A nanobody against an acidic strand surface

How does a protein grip a surface of exposed strands where small hydrophobic side chains lie among serines and carboxylates? There is little grease to bury, and every polar group that loses its water needs a new partner. This is the problem posed by our target, a bacterial Ig-like domain-containing protein from Bacillota.

The target sequence: MNDFEGVSMSVVEESISKTGVTVVIENDSEKEMEYGESYALEKKINGRWYKVPIILKGNHGFEAIAYTVPPSSAVEWKTSWNGLYGTLKNGEYRIVKDVMDFREAGDYDKYNLAAEFEINE

The starting nanobody: QVQLQESGGGLVQAGGSLRLSCAASGRTSSIFRVGWFRQAPGTEREFVAAIGWRRGNTYYADSVKGRFTISIDKAKNTVYLQMNSLKPEDTAVYYCAAELIIVDGEESDYWGQGTQVTVSS

A model of the two together, with the target as the first chain:
Amino acid sequence: MNDFEGVSMSVVEESISKTGVTVVIENDSEKEMEYGESYALEKKINGRWYKVPIILKGNHGFEAIAYTVPPSSAVEWKTSWNGLYGTLKNGEYRIVKDVMDFREAGDYDKYNLAAEFEINE
Amino acid sequence: QVQLQESGGGLVQAGGSLRLSCAASGRTSSIFRVGWFRQAPGTEREFVAAIGWRRGNTYYADSVKGRFTISIDKAKNTVYLQMNSLKPEDTAVYYCAAELIIVDGEESDYWGQGTQVTVSS
């Protein structure tokens, strides 16, 4: 989790809602990083992280779209989870997202980023 | 839409110190990084120092390392450049610049008006 030096993710505090957030992915490395639409939510309960249950029935997945974070830059990424997870209750959460150092087919590394936030409305 | 206002320039003797301020206003949550640049007459603008808005990571040009310190007061949305052991070759107009978080692939930056620093021998 948060396992690539110079690449981090944080939540835009004013964007926090029970149905979505905006995150900033900062890339302070010399490498171009890739990311897509996939993410997961976890809730902190008694000091431990648990997956937030998915409420969507049937097949579910994310669009196969790739975005980039240029070297020495930051990007904003916004998501609304009300269709996938519903309206969240108050609590401590984190959003988990993969980024990739893609060089060529069969030669890439995947890293996990996490950003914590609190819902207390 | 970010506005930057520099202050703190002036005339100082060699070996002296000055502190420049760069006050940011407007959509400051969009800022990724703030930097100082300088330009003397007849020369190209050159990088001096920069600081990450969220992470506080710092960068310095070789010509100022050990003499200049960049810092941020997030509560005041203000970036400072502490300039010590000033030399006549530090004489220049100093500009503050903000690089923004990339939104929808659009890169943006904003510049202040500049503040004159004159170092006499």

Numbering runs sequentially along each chain, with no antibody scheme. All structures and binding effects here come from computation, not measurement.

At the start, the binder's CDR1 rests on target E26 and S72 to A74, CDR2 meets target E26 and D28, and CDR3 runs alongside target A74 to E76. Each variant is made from the best design so far, which we call the template, and compared with it.

1. With F32W+R55Y, the binder is predicted to bind far less tightly. In the template, F32 in CDR1 lies against target E26, S72, S73 and A74, while R55 in CDR2 forms a salt bridge with target D28. The variant cannot be placed reliably. The larger ring, the lost charge or both may be responsible, and we keep the template.

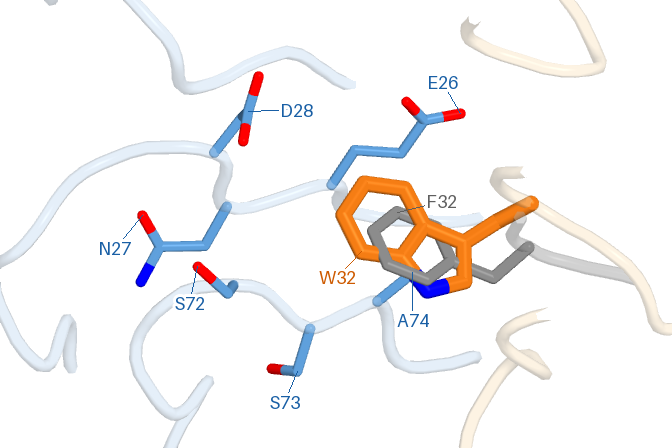
F32W beside target E26, D28 and S72 to A74, with the old side chain gray, the new one orange and target residues blue. The close-ups each come from a single predicted structure, whose polar contacts are dashed; the discussion ignores those that don't recur across predictions.

2. Due to F32L, the modelled interaction is severely undermined. Leucine is still hydrophobic, yet no dependable binding arrangement emerges. Since this change comes alone, we can infer that the patch around target S73 and A74 prefers a broad, flat ring to a branched chain. F32 stays.

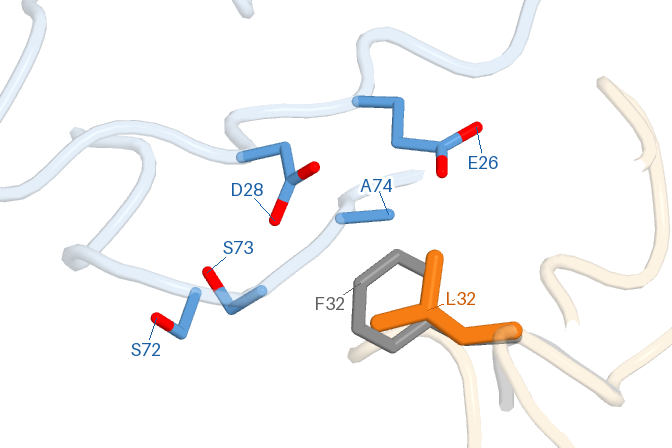
F32L beside target E26, D28 and S72 to A74.

3. R55Y+I102V is expected to impair binding. In CDR3, I102 touches target P70 and V75, and its backbone hydrogen-bonds to that of target A74 and E76. Valine offers one carbon less, while tyrosine at binder position 55 cannot form a salt bridge. The new contacts are uncertain, and neither change is kept.

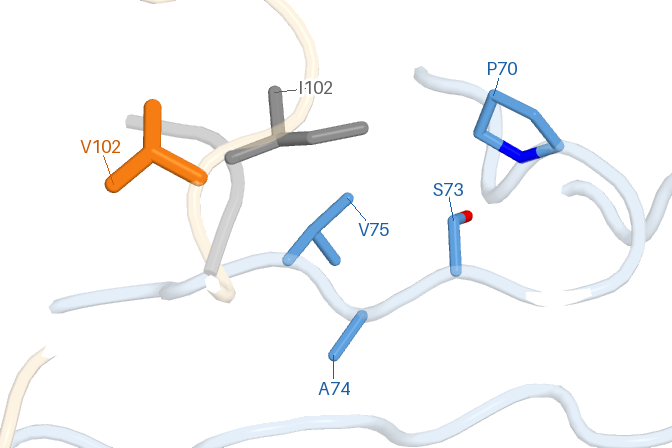
I102V near target P70 and V75, with the variant overlaid on the template's pose.

4. With F32T+R54V+I101L, the binder is computed to hold the target much less tightly. All three loops change: the binder loses the F32 ring, the R54 charge beside target E26, and the shape of I101 against target V24 and A74 to E76. Losing the ring may be enough, judging from F32L, but there is no trustworthy structure to check. The template stands.

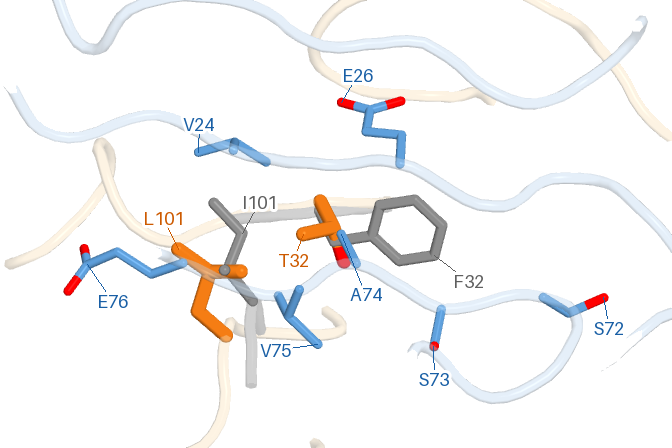
I101L and F32T near target V24, E26 and S72 to E76, overlaid on the template's pose.

5. Due to V34M+R55K+N57S, the predicted interaction is weakened. Binder V34 has no steady contact, whereas R55 and N57 both engage target D28. Lysine keeps the charge and serine can hydrogen-bond, so reach and geometry may matter, though methionine could also disturb the loop. The variant's placement is unresolved, and we set it aside.

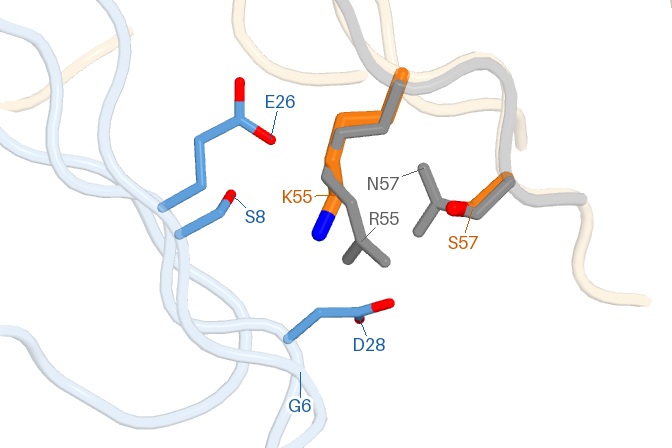
R55K and N57S near target E26 and D28.

6. F32L+I102W is predicted to impair binding greatly. Tryptophan puts a bulky ring where isoleucine meets target P70 and V75, and no clear complex results. Because F32L is very costly by itself, we learn little about the tryptophan. Both are dropped.

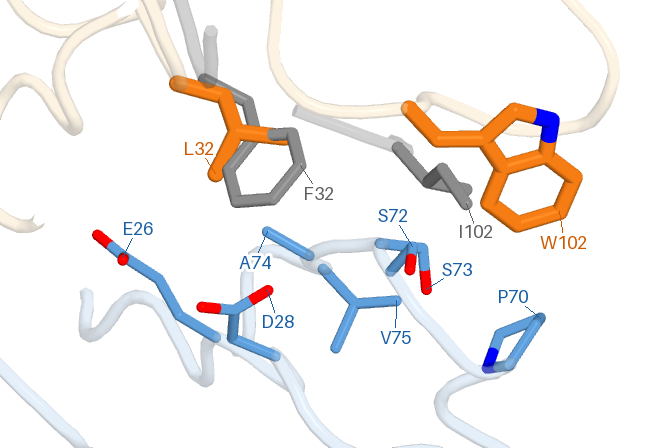
I102W and F32L near target E26, P70 and S72 to V75.

7. With R55F+I102V, the binder is expected to bind far less tightly. Again it gives up the charge that pairs with target D28 and trims the side chain on target P70 and V75. Only a hydroxyl separates this from variant 3, but without a reliable structure for either, the steeper loss is unexplained. The template is unchanged.

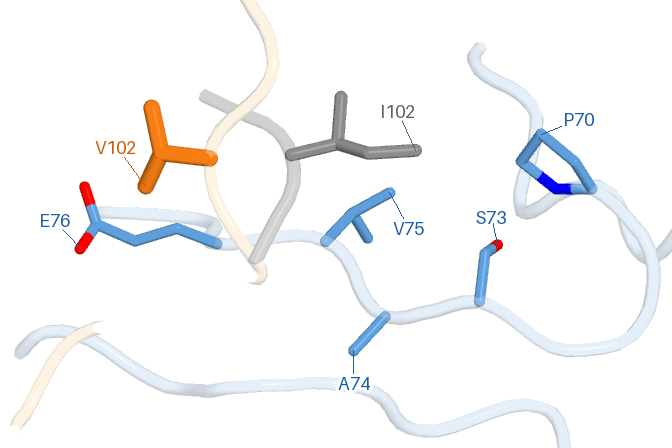
I102V near target P70 and S73 to E76, overlaid on the template's pose.

8. Due to R54E, the computed interaction is badly undermined. In CDR2, R54 lies against target E26, and glutamate reverses its charge. We cannot locate the new side chain with confidence, but repulsion between carboxylates is a reasonable inference. R54 stays.

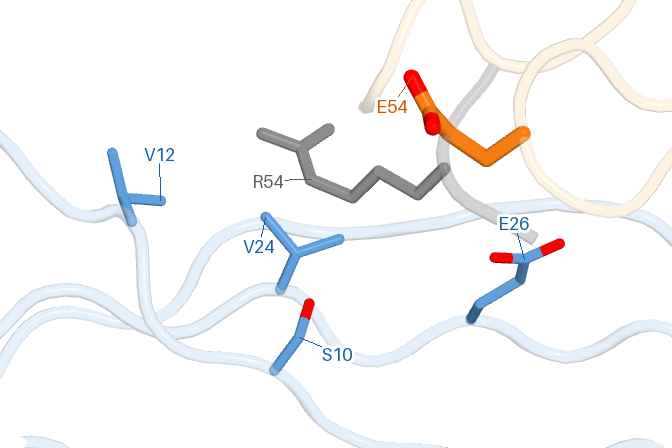
R54E near target S10, V12, V24 and E26.

9. R33K+R55H+N57D is expected to impair binding severely. Binder R33 donates a hydrogen bond to the backbone of target S72, while R55 and N57 hold target D28. Histidine is mostly neutral and aspartate is negative, so both seem poor partners for that carboxylate. No settled complex lets us separate the three changes, and none is kept.

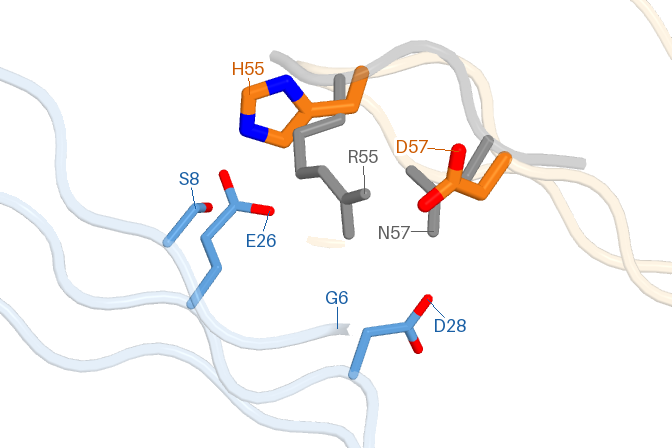
R55H and N57D near target E26 and D28.

10. With V103I, the binder is predicted to bind about as tightly as before. In CDR3, V103 rests against target E76, whereas isoleucine only grazes it. The extra carbon apparently finds nothing useful to cover, so the template keeps valine.

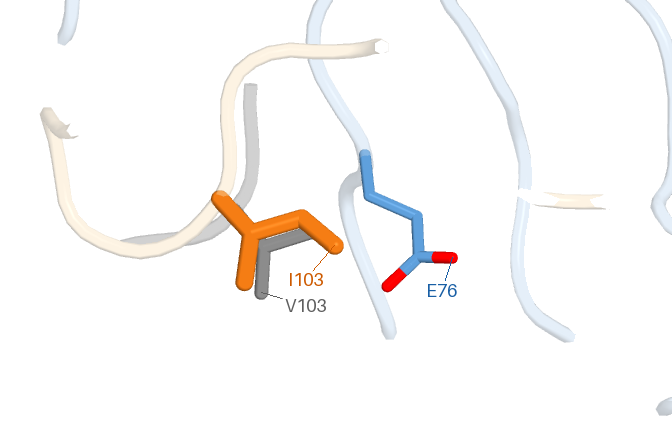
V103I beside target E76.

11. Due to S29R+I102S+V103I, the modelled interaction is much weaker. Binder S29 only brushes target E14, and V103I alone is neutral. Suspicion therefore falls on I102S, which offers a small polar group to the nonpolar target P70 and V75. With the new contacts unknown, the arginine may contribute too. We keep the template.

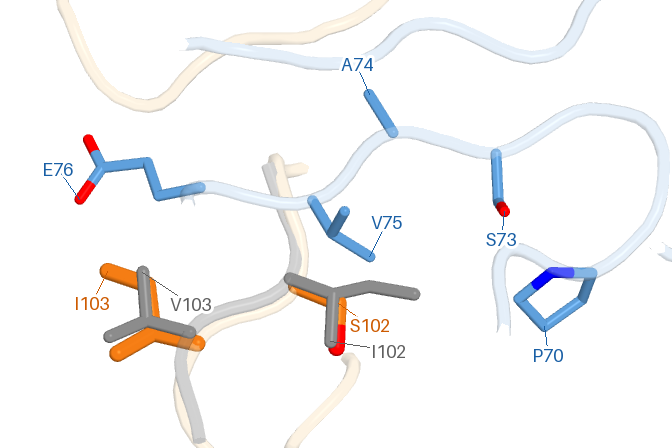
I102S and V103I near target P70, V75 and E76.

12. I102A is computed to impair binding sharply. Alanine could in principle make the same backbone hydrogen bonds to target A74 and E76, yet the binder finds no convincing position. This suggests that the strand pairing needs support from a side chain covering target P70 and V75. I102 stays.

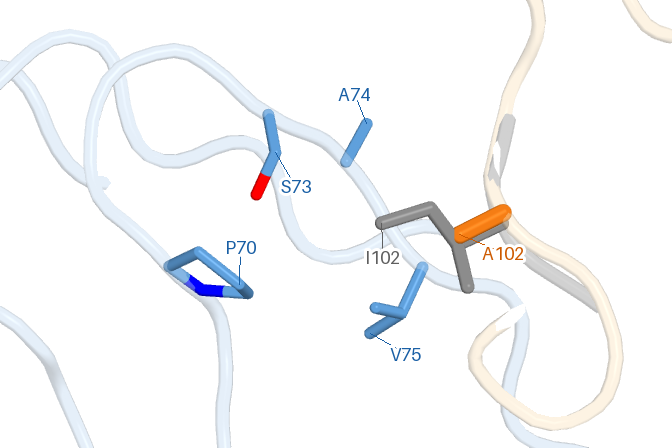
I102A near target P70 and S73 to V75.

13. With I101A, the binder is predicted to bind more tightly. Alanine keeps isoleucine's contacts with target A74 and V75 and gives up those with V24 and E76. Elsewhere, binder S30 gains a hydrogen bond to target E76, R33 gains one to target S72, and R55 settles against target D28. The smaller side chain may let the loops seat better. This becomes the template.

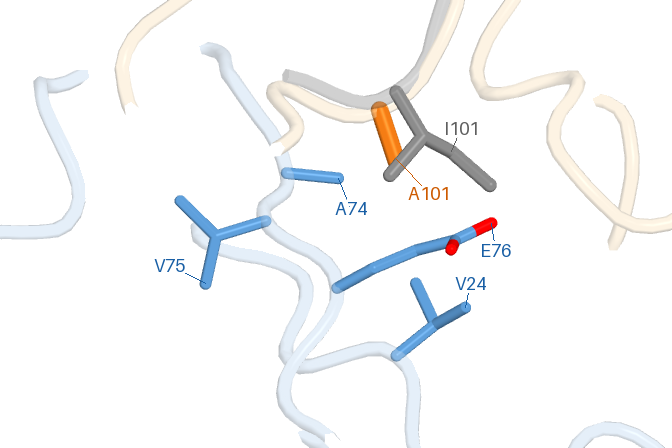
I101A near target V24 and A74 to E76.

14. Due to S30R+V34M+V103E, the predicted interaction is heavily undermined. The serine that now bonds to target E76 is gone, and a negative charge replaces the valine touching that same glutamate. Either could hurt, as could V34M, which is never tested alone. The binding geometry is uncertain, so we stay with the I101A template.

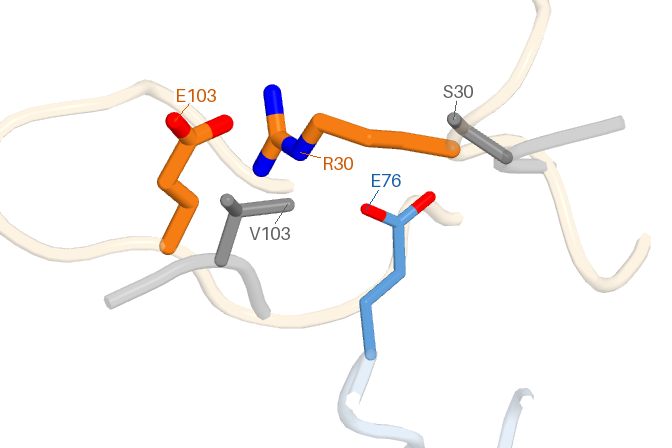
S30R and V103E beside target E76.

15. F32Y+R33K+E99K is expected to improve binding. Tyrosine keeps the ring's contacts and adds hydrogen bonds to target D28 and the backbone of target S73. Binder K33 loses arginine's bond to target S72, but K99 in CDR3 bonds to that residue's backbone, where glutamate hardly made contact. Removing a negative charge may also suit this acidic site. We cannot divide the credit, and all three changes enter the template.

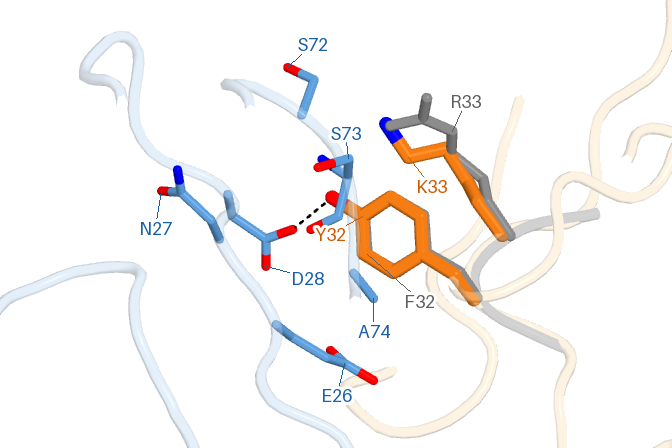
F32Y and R33K near target E26, D28 and S72 to A74.

16. With S30G+E106K, the binder is computed to bind more tightly. Glycine gives up the hydrogen bond to target E76 and scarcely reaches it, while position 106 in CDR3 has no steady contact before or after. The contacts do not explain the gain, though loop flexibility or longer-range attraction to the target's acids might. Both changes are carried forward.

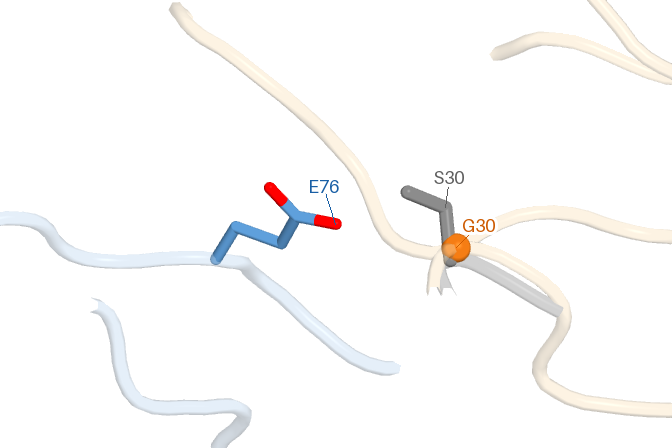
S30G beside target E76.

17. Due to S29P+Y32D, the modelled interaction is greatly weakened. Proline loses the hydrogen bond that binder S29 now makes to target E14. Aspartate touches target A74 and bonds to its backbone, but loses the ring's other contacts and sits near the like charge of target E26. New salt bridges, from binder K33 to target D28 and binder R55 to target E26, apparently cannot compensate. The template stands.

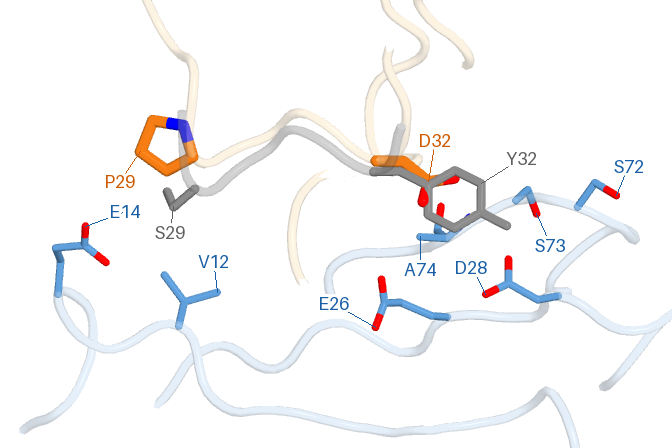
Y32D and S29P near target E14, E26, D28 and A74.

18. Y32S+K33S+N57K is predicted to impair binding severely. Binder K33 has little contact to lose, but serine cannot cover the surface under Y32, and lysine replaces the asparagine bonded to target D28. Ring loss would fit the earlier results, although the complex is too uncertain to confirm that cause. None of these is kept.

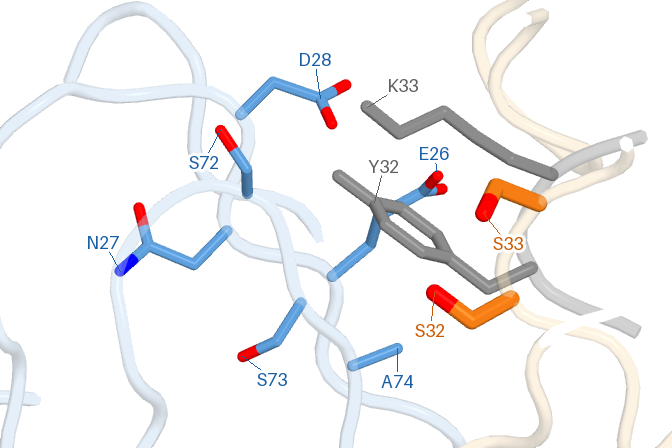
Y32S and K33S near target E26, D28 and S72 to A74.

The best design is variant 16, which carries S30G+F32Y+R33K+E99K+I101A+E106K. It is predicted to bind far better than the start, with moderate confidence in the modelled interface.

Its sequence: QVQLQESGGGLVQAGGSLRLSCAASGRTSGIYKVGWFRQAPGTEREFVAAIGWRRGNTYYADSVKGRFTISIDKAKNTVYLQMNSLKPEDTAVYYCAAKLAIVDGKESDYWGQGTQVTVSS

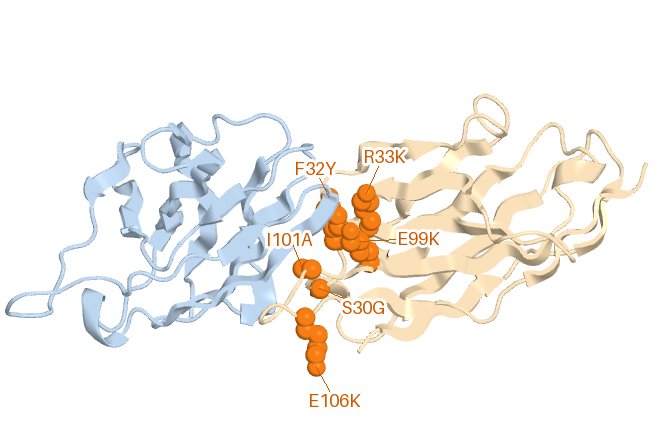
The final complex, with the target pale blue, the binder pale orange and side chains that differ from the start as orange spheres.

So what does this target want? The predictions favor two anchors. One is a six-membered aromatic ring at binder position 32, which in the best design is a tyrosine bonding to target D28 and S73. The other is isoleucine at 102, covering target P70 and V75 while its backbone pairs with the target strand. On either side of it, a small alanine is preferred to isoleucine at 101, and valine suffices at 103.

Around these anchors, the favored design offers positive charges and hydrogen-bond donors: R55 and N57 for target D28, R27 for target E76, S29 for target E14, and K99 for the backbone of target S72. Binder R54 ends up against target V24.

The predictions argue most directly against removing the ring at 32, cutting 102 down to alanine, or placing an acid at 54. Acids at 32, 57 and 103, and replacements for R55, also look unfavorable, though we see those only in combination with other changes.